The site addressed here, on the C-terminal domain of a Fic-like protein from Eubacteriales, poses a problem of mixed chemistry. Charged, polar and hydrophobic side chains lie close together across helices, strands and loops, so an antibody Fv must cover nonpolar surface while providing partners for the polar groups it buries.

Target sequence: MLSQIDKSLDDISIQVSESDAYISEAIKKLLEVMEYDIPYTSKILMEKLGLKSKEGFRRNYLRPAIDMNLICMTIPDKPNSRNQRYVKV

Starting Fv: VH: EVQLVESGGGLVQPGGSLRLSCAASGFTFRFAVIHWVRQAPGKGLEWVASIRVVRGRTSYADSVKGRFTISADTSKNTAYLQMNSLRAEDTAVYYCARLDLRMSKDSGEIEYDDYWGQGTLVTVSS VL: DIQMTQSPSSLSASVGDRVTITCRASQSDFYSLAWYQQKPGKAPKLLIYSTSTLKSGVPSRFSGSRSGTDFTLTISSLQPEDFATYYCQQYDLPYPRVTFGQGTKVEIK

Folding the sequences together gives this model.
Amino acid sequence: MLSQIDKSLDDISIQVSESDAYISEAIKKLLEVMEYDIPYTSKILMEKLGLKSKEGFRRNYLRPAIDMNLICMTIPDKPNSRNQRYVKV
Amino acid sequence: EVQLVESGGGLVQPGGSLRLSCAASGFTFRFAVIHWVRQAPGKGLEWVASIRVVRGRTSYADSVKGRFTISADTSKNTAYLQMNSLRAEDTAVYYCARLDLRMSKDSGEIEYDDYWGQGTLVTVSS
Amino acid sequence: DIQMTQSPSSLSASVGDRVTITCRASQSDFYSLAWYQQKPGKAPKLLIYSTSTLKSGVPSRFSGSRSGTDFTLTISSLQPEDFATYYCQQYDLPYPRVTFGQGTKVEIK
């Protein structure tokens, strides 16, 4: 039940992408490698996505997803913290 | 221009029900986080409920859990607060609010913006 | 759940005074704090977010700081337009969850 509800929300997000064209493929891929409510480091997310550029990851993945309230920082007061984690919400 | 407009306040008897609306414009409602915050006459601010619209994820203050339900309708750009089993202590001005967090393109710095409606009065009285 | 204990509940001050308002959080670390100003009959207005960052357009006489679980709003030289009620606010965006302090009324002496 709970895992199917989680899957349904991901499926709804994917299906709505046809009518909501401003969700980029980068954001969709980021959400696919994250489980809800689990904190991830940028290093781990970049590994899962096969990315080498921190600037590219921040520009094309992190910033847009945060701006759209799809992921949140665990330490928003210190956006560049060494202890920063990101959560799919 | 971002606007939030509350409506639906009024006089209601204890045990009654009322639904508040928060009509939104000037931003992408689907991706918003909307809050209800209330203020009893002469008292401080009290957070009531929040909804993360995309996922429909909600949270509630302990004082209203089980009695109030927050919801959103993206086709109408409107958030709702369904208030049931109302009590005298629920008497307040009810604000809807949006808190907007953005990350700067260049530096990764964040910006935080607040938007508030003008409030709608709910009076719970015999 | 985080509780915010704000003090004092009220204070009287003169134009030009330095005013200090404190909020104490019941839990440490990993939360974000904002300060709001509210004038009678109006909605609250954000002054400071992320503990110490001034909202655009807020005068530099306002500042915020943190020491452990104690958060402080300081007005370095009180102006006539600063007589208002001030609230601290903890916010936890993932849930989301929000908690306000009880408020501090700043009155003209």

Nothing here is measured in the laboratory; structures and outcomes alike are computed. H: and L: mark heavy- and light-chain residues, numbered sequentially along each chain, and unprefixed residues belong to the target. Each round mutates the running best, initially the starting Fv, and is compared with it.

## Round 1

H:Arg102Leu replaces a CDR-H3 arginine that grazes Asp67. The modelled interface deteriorates, and no reliable pose emerges. Even with so little contact, a positive charge may be useful near this helical carboxylate.

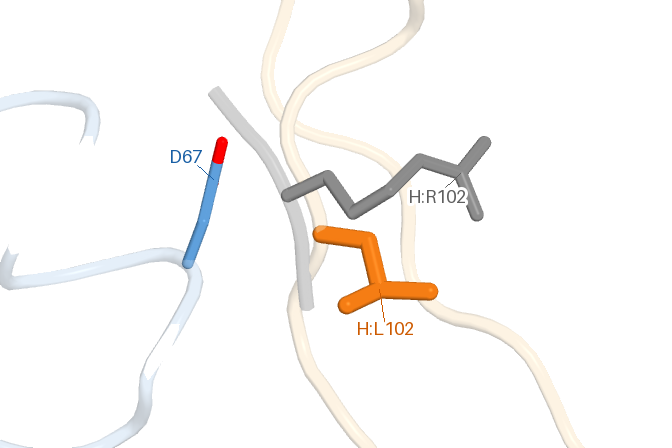
H:Arg102Leu near Asp67, overlaid on the earlier pose, with the old side chain gray, the new one orange and target residues blue. These views use one predicted model apiece and draw its polar contacts as dashes; the text counts only contacts that most of the models share.

## Round 2

H:Arg55Trp/H:Ile110Leu/L:Tyr91Phe alters three loops. H:Arg55 rests against Tyr36, H:Ile110 brushes Met73, Pro76 and Pro79, and L:Tyr91 skims Asp77. The combination is predicted to destabilize the complex severely. The pose is too uncertain to show whether the bulky indole, the changed branching or the missing hydroxyl is responsible.

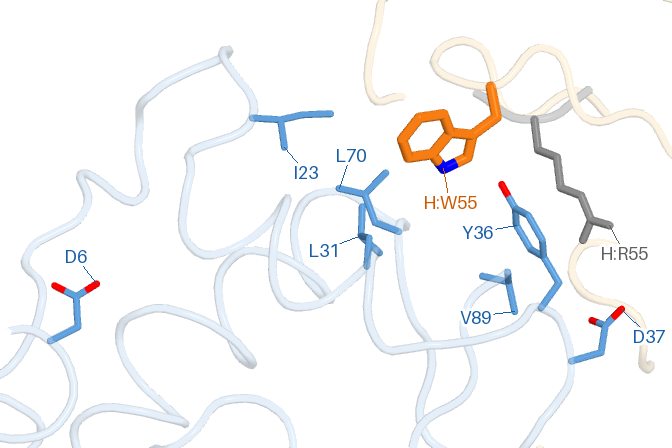
H:Arg55Trp with nearby target residues, including Tyr36, Asp37, Leu70 and Val89.

## Round 3

In H:Arg30Asn/H:Leu101Arg/L:Leu93Ser, the outgoing H:Arg30 forms a salt bridge with Asp20. H:Leu101 lightly touches Ile66, Asp67 and Met73, as L:Leu93 does Cys72. The modelled interface deteriorates, leaving no dependable pose. Removing an ion pair and making two leucines polar could each be costly, but their effects cannot be separated.

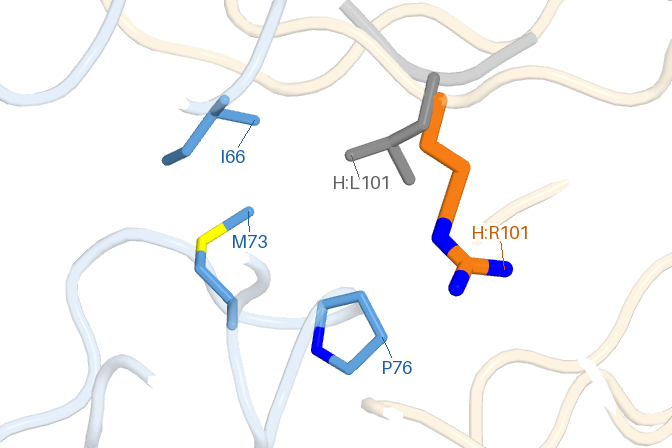
H:Leu101Arg beside Ile66, Met73 and Pro76.

## Round 4

H:Phe31Val/H:Val33Asn/L:Thr51Ala reaches both ends of the site. H:Phe31 packs against Ile23 and Met68 while its backbone hydrogen-bonds to Asn69, H:Val33 lies against Asn69, and L:Thr51 hydrogen-bonds to Asp77. Together the mutations are predicted to destabilize the complex. No pose can be trusted, and this round alone cannot assign the loss.

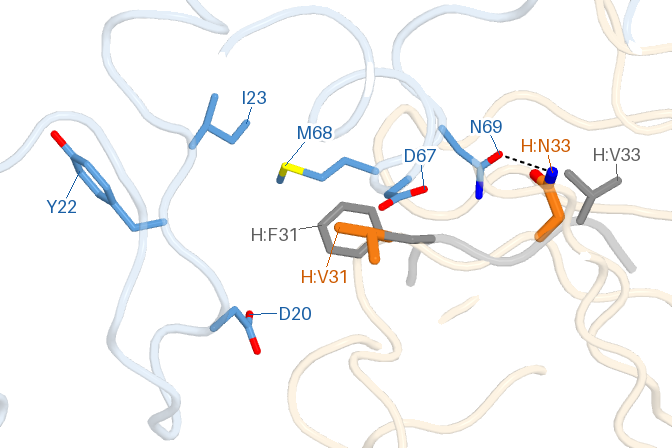
H:Phe31Val/H:Val33Asn with target residues including Ile23, Met68 and Asn69.

## Round 5

H:Arg102Pro returns to the arginine at the edge of Asp67. The modelled interface deteriorates sharply, with no credible pose. Proline removes the charge, as leucine does, but also restricts the backbone and eliminates its NH, which may explain the larger penalty.

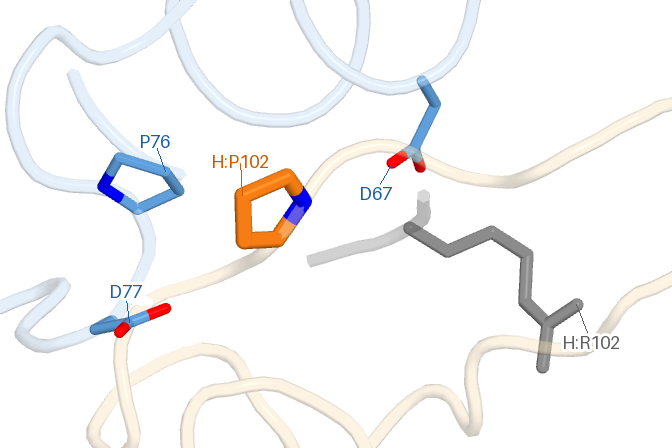
H:Arg102Pro overlaid on the earlier pose, near Asp67, Pro76 and Asp77.

## Round 6

H:Leu101Ser shortens a side chain in marginal contact with Ile66, Asp67 and Met73. The modelled interface is essentially unchanged, and the mutation is not kept. Serine brushes Ile66, Asp67 and Asn69, while H:Met103, H:Glu109 and H:Ile110 gain packing against Leu62, Pro79 and Met73, respectively. The leucine appears dispensable, perhaps because its neighbours compensate.

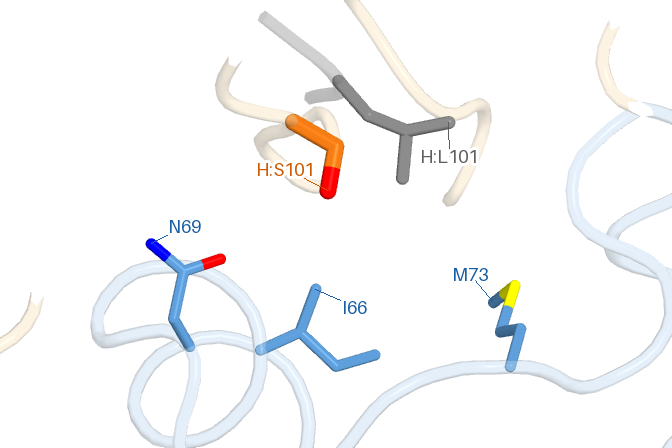
H:Leu101Ser with Ile66, Asn69 and Met73.

## Round 7

H:Phe31Asn removes the CDR-H1 ring that lies against Ile23 and Met68. Predicted stability stays about level, so the starting Fv remains the running best. Asparagine loses Ile23 but retains the Met68 contact and the backbone bond to Asn69, and H:Ile110 settles against Met73. These retained contacts may matter more than the ring.

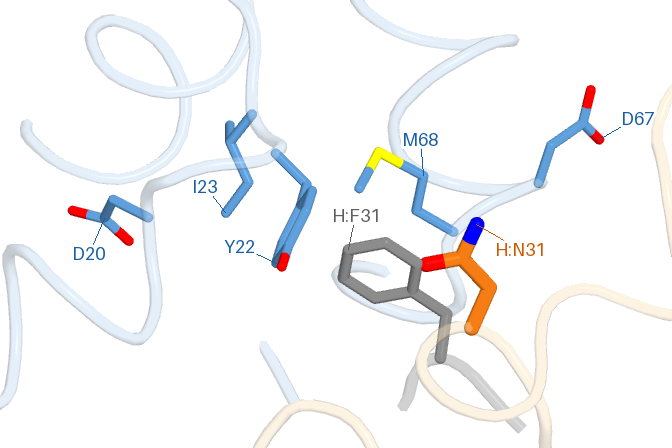
H:Phe31Asn with target residues including Tyr22, Ile23 and Met68.

## Round 8

L:Phe30Leu changes a CDR-L1 residue with no persistent target contact. The modelled interface neither improves nor deteriorates appreciably, and phenylalanine stays. Leucine just reaches Thr74, and H:Leu101 gains packing against Pro76. One large hydrophobe seems able to substitute for another in this pose.

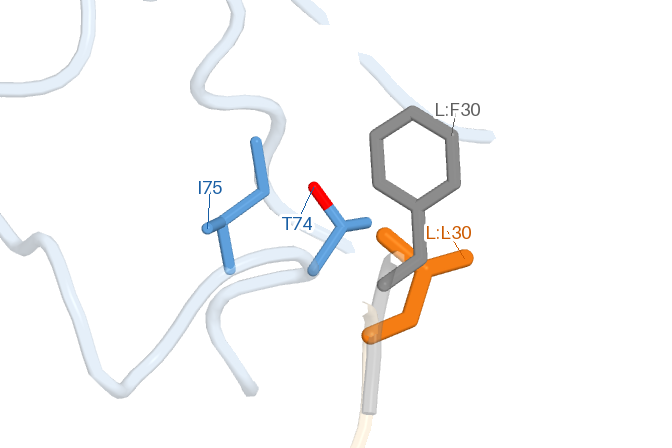
L:Phe30Leu next to Thr74 and Ile75.

## Round 9

H:Val33Asn, now on its own, replaces the valine resting against Asn69. The modelled interface improves, and the variant becomes the running best. The pose shifts, leaving H:Asn33 in only slight contact with Asn69 while H:Arg52 packs against it. An amide plausibly suits this polar neighbour, although the contacts do not fully explain the gain.

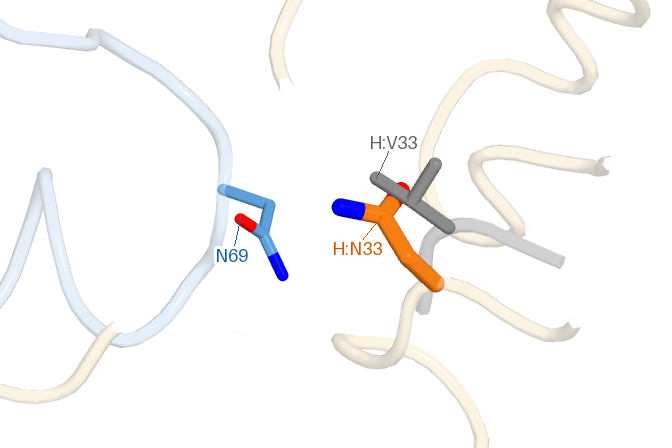
H:Val33Asn facing Asn69.

## Round 10

H:Phe31Val again targets the ring that touches Ile23 and Met68. It is predicted to stabilize the complex and is carried forward with H:Asn33. Valine preserves the Met68 contact and the backbone bond to Asn69. In a shifted pose it meets Tyr22, as do H:Arg30 and H:Val54, although L:Ser50 loses its hydrogen bond to Asp77. A compact nonpolar side chain may let these loops settle around the tyrosine.

This design differs from the round 4 variant only in retaining L:Thr51. That earlier loss therefore traces to L:Thr51Ala, probably through removal of the hydroxyl that serves Asp77.

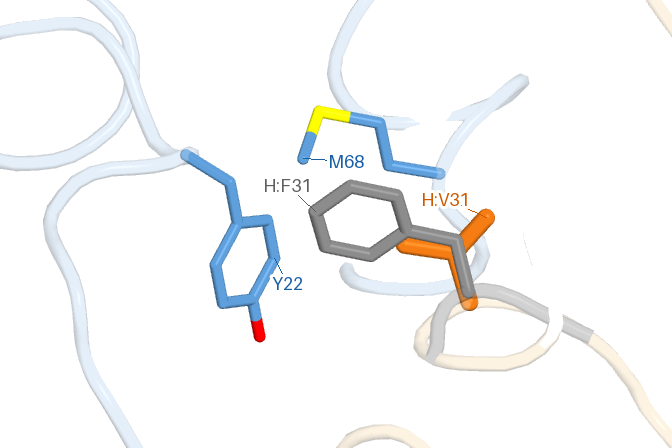
H:Phe31Val with Tyr22 and Met68, the earlier binder overlaid on the new pose.

## Round 11

H:Lys105Glu reverses a CDR-H3 charge. The lysine sits near the like-charged Arg59, packs against Pro64 and hydrogen-bonds to Arg63 through its backbone. A large destabilization is predicted, and the mutation is set aside. Glutamate packs against Arg63, but the pose moves, breaking the H:Asp106–Arg59 and H:Arg57–Asp37 salt bridges and the H:Val54–Tyr22 contact. In this background, the rearrangement apparently outweighs any relief of repulsion.

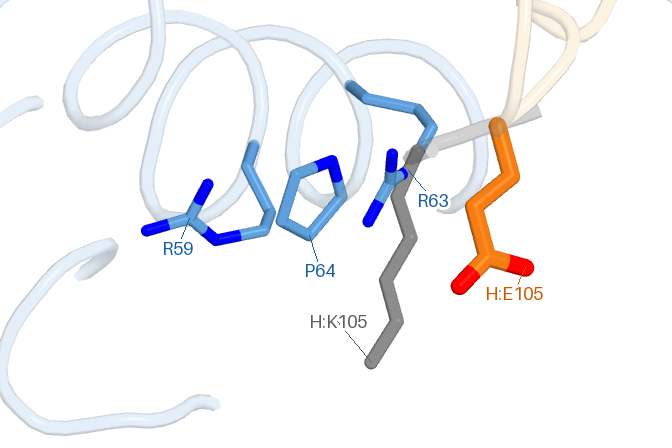
H:Lys105Glu among Arg59, Arg63 and Pro64.

## Round 12

H:Ile110Phe enlarges a CDR-H3 residue that packs against Pro79. The modelled interface deteriorates markedly. In an altered pose, the ring lies instead against Arg63, Ile66 and Asp67. New hydrogen bonds form to Arg63, Asp67 and Asp77, but the H:Met103–Ile66 and H:Val54–Tyr22 contacts disappear, along with a bond from H:Arg55 to the Val89 backbone. The ring may be too large for the isoleucine's place.

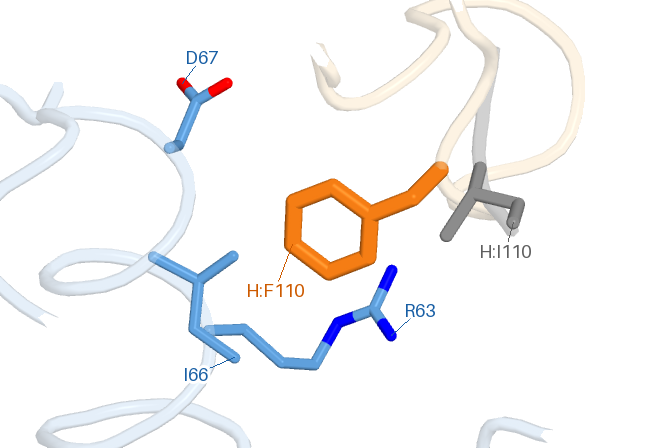
H:Ile110Phe with Arg63, Ile66 and Asp67, the earlier binder overlaid on the new pose.

## Round 13

H:Lys105Glu/L:Asp29Glu/L:Pro94Arg joins the charge reversal near Arg59, Arg63 and Pro64 to two light-chain mutations. L:Asp29 has no lasting contact, and L:Pro94 rests against Cys72. The modelled interface improves, and all three enter the running best.

The pose shifts so that H:Glu105 packs against Arg63 and bonds to Arg58 through its backbone. L:Glu29 grazes Thr74, and L:Arg94 skims Cys72 and Val89. H:Met103 trades Met73 for Arg58, L:Phe30 gains a backbone-to-backbone hydrogen bond with Thr74, and the H:Asp106–Arg59 salt bridge is again lost. Comparison with round 11 attributes the reversal to one or both light-chain mutations, perhaps through repositioning of CDR-L1. Whether the glutamate at H:105 itself helps is unresolved.

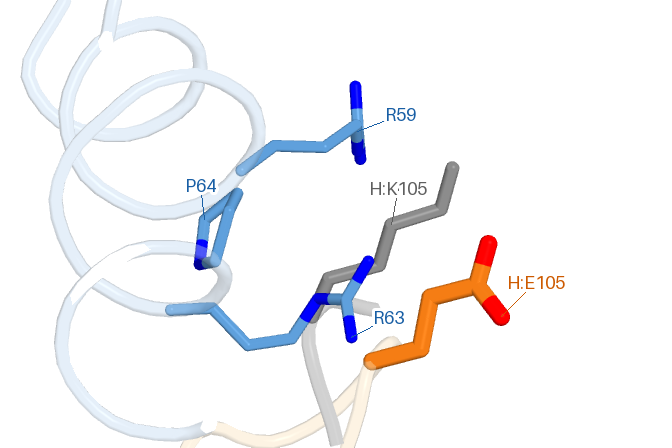
H:Lys105Glu with Arg59, Arg63 and Pro64.

## Round 14

L:Leu93Pro replaces a CDR-L3 leucine lying against Cys72 and Pro76. It is predicted to destabilize the complex and is dropped. Proline keeps both contacts and L:Arg94 now packs against Cys72, but the L:Phe30–Thr74 backbone bond disappears. A more constrained CDR-L3 may disturb the neighbouring CDR-L1.

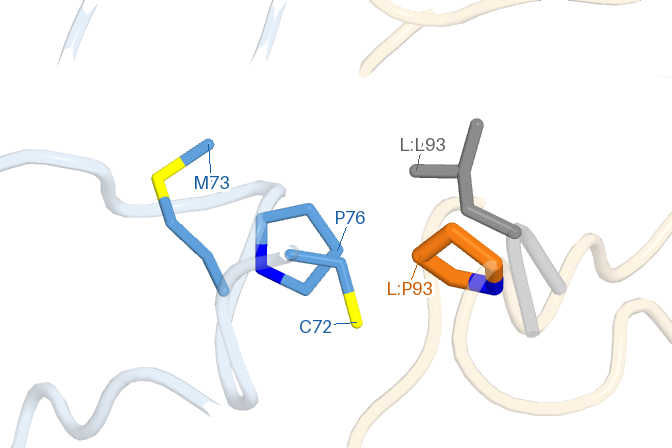
L:Leu93Pro beside Cys72, Met73 and Pro76.

## Round 15

L:Ser32Thr adds a methyl group to a residue hydrogen-bonded to Asp77. The modelled interface holds steady, and serine is retained. Threonine keeps the bond and adds packing against Pro76, while H:Glu105 loses its backbone bond to Arg58. Either hydroxyl seems to satisfy the carboxylate.

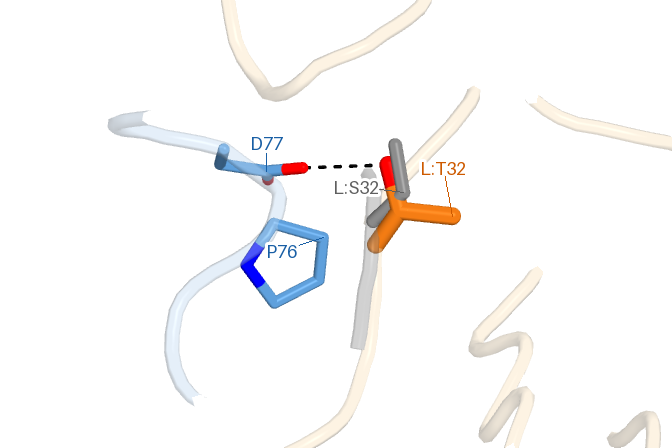
L:Ser32Thr near Pro76 and Asp77.

## Round 16

H:Asn33Gln lengthens an amide that, in the running best, hydrogen-bonds to Asn69. The complex is predicted to be strongly destabilized. Glutamine still bonds to Asn69 and also packs against it, but the pose shifts. Despite new H:Met103–Met73 packing and an L:Arg66–Asp77 salt bridge, the backbone bonds H:Glu105–Arg58, L:Phe30–Thr74 and L:Leu33–Asp77 all break. The extra methylene probably preserves the local bond at the expense of the overall fit.

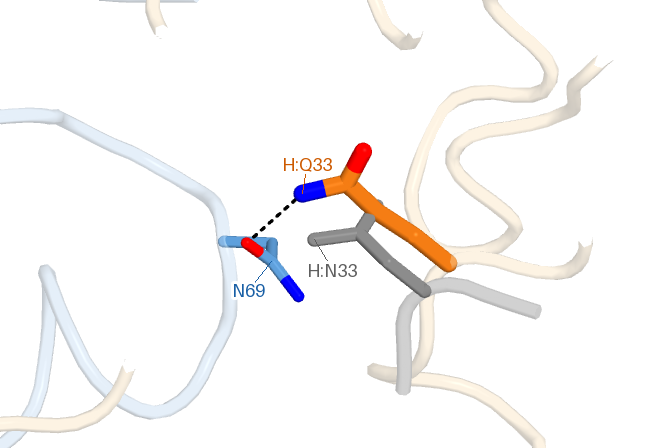
H:Asn33Gln facing Asn69.

## Round 17

L:Phe30Ser removes a ring that now packs against Thr74, at a position whose backbone also bonds to that residue. The modelled interface deteriorates, and the running best stands. Serine makes only glancing contact with Thr74, and the displaced pose loses the H:Arg102–Asp67 and H:Met103–Arg58 packing and the L:Leu33–Asp77 bond. Hydrophobic bulk may steady this loop, consistent with the tolerance of leucine in the earlier pose.

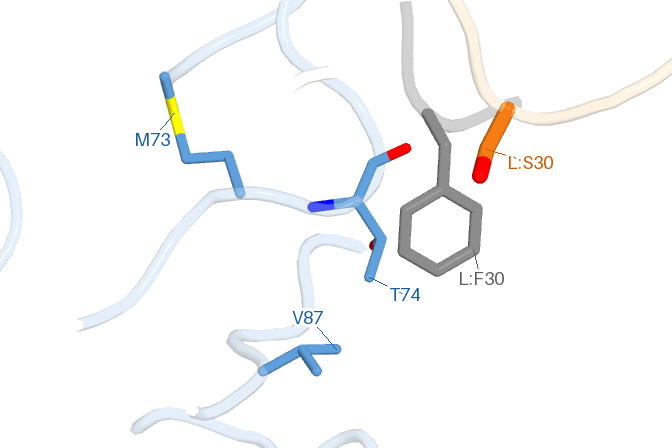
L:Phe30Ser with Met73, Thr74 and Val87.

## What the predictions favor

The best design overall comes from round 13 and carries H:Phe31Val/H:Val33Asn/H:Lys105Glu/L:Asp29Glu/L:Pro94Arg. Its interface is confidently modelled and greatly improved over the start.

Final Fv: VH: EVQLVESGGGLVQPGGSLRLSCAASGFTFRVANIHWVRQAPGKGLEWVASIRVVRGRTSYADSVKGRFTISADTSKNTAYLQMNSLRAEDTAVYYCARLDLRMSEDSGEIEYDDYWGQGTLVTVSS VL: DIQMTQSPSSLSASVGDRVTITCRASQSEFYSLAWYQQKPGKAPKLLIYSTSTLKSGVPSRFSGSRSGTDFTLTISSLQPEDFATYYCQQYDLRYPRVTFGQGTKVEIK

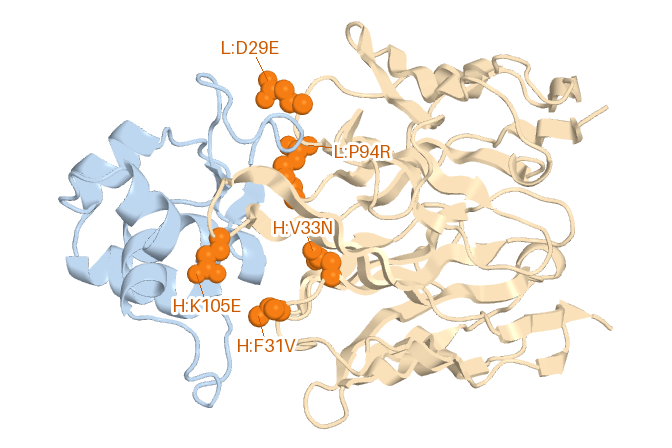
The final complex, with the target pale blue, the binder pale orange and side chains that differ from the start as orange spheres.

The predictions favor short polar partners for two loop residues of the target. Asn69 takes hydrogen bonds from H:Asn33, H:Asp100 and the H:Val31 backbone, and its own backbone bonds to H:Arg52. Asp77 is held by the hydroxyls of L:Ser32 and L:Thr51, supported by light-chain backbone bonds. Threonine also serves at L:32.

Around these, the models favor nonpolar side chains of fitting size: compact H:Val31 on Met68, H:Val54 on Leu70, H:Ile110 on Met73 and Pro79, L:Leu93 on Cys72 and Pro76, and bulky L:Phe30 on Thr74. Along the helical face, H:Arg102 lies against Asp67, while H:Met103 and H:Glu105 engage Arg58 and Arg63 through packing and a backbone bond.

The predictions disfavor glutamine at H:33, phenylalanine at H:110, leucine or proline at H:102, serine at L:30, alanine at L:51 and proline at L:93. Glutamate at H:105 is favored only in company with the light-chain mutations, so a nearby opposite charge is not sufficient reason to introduce it.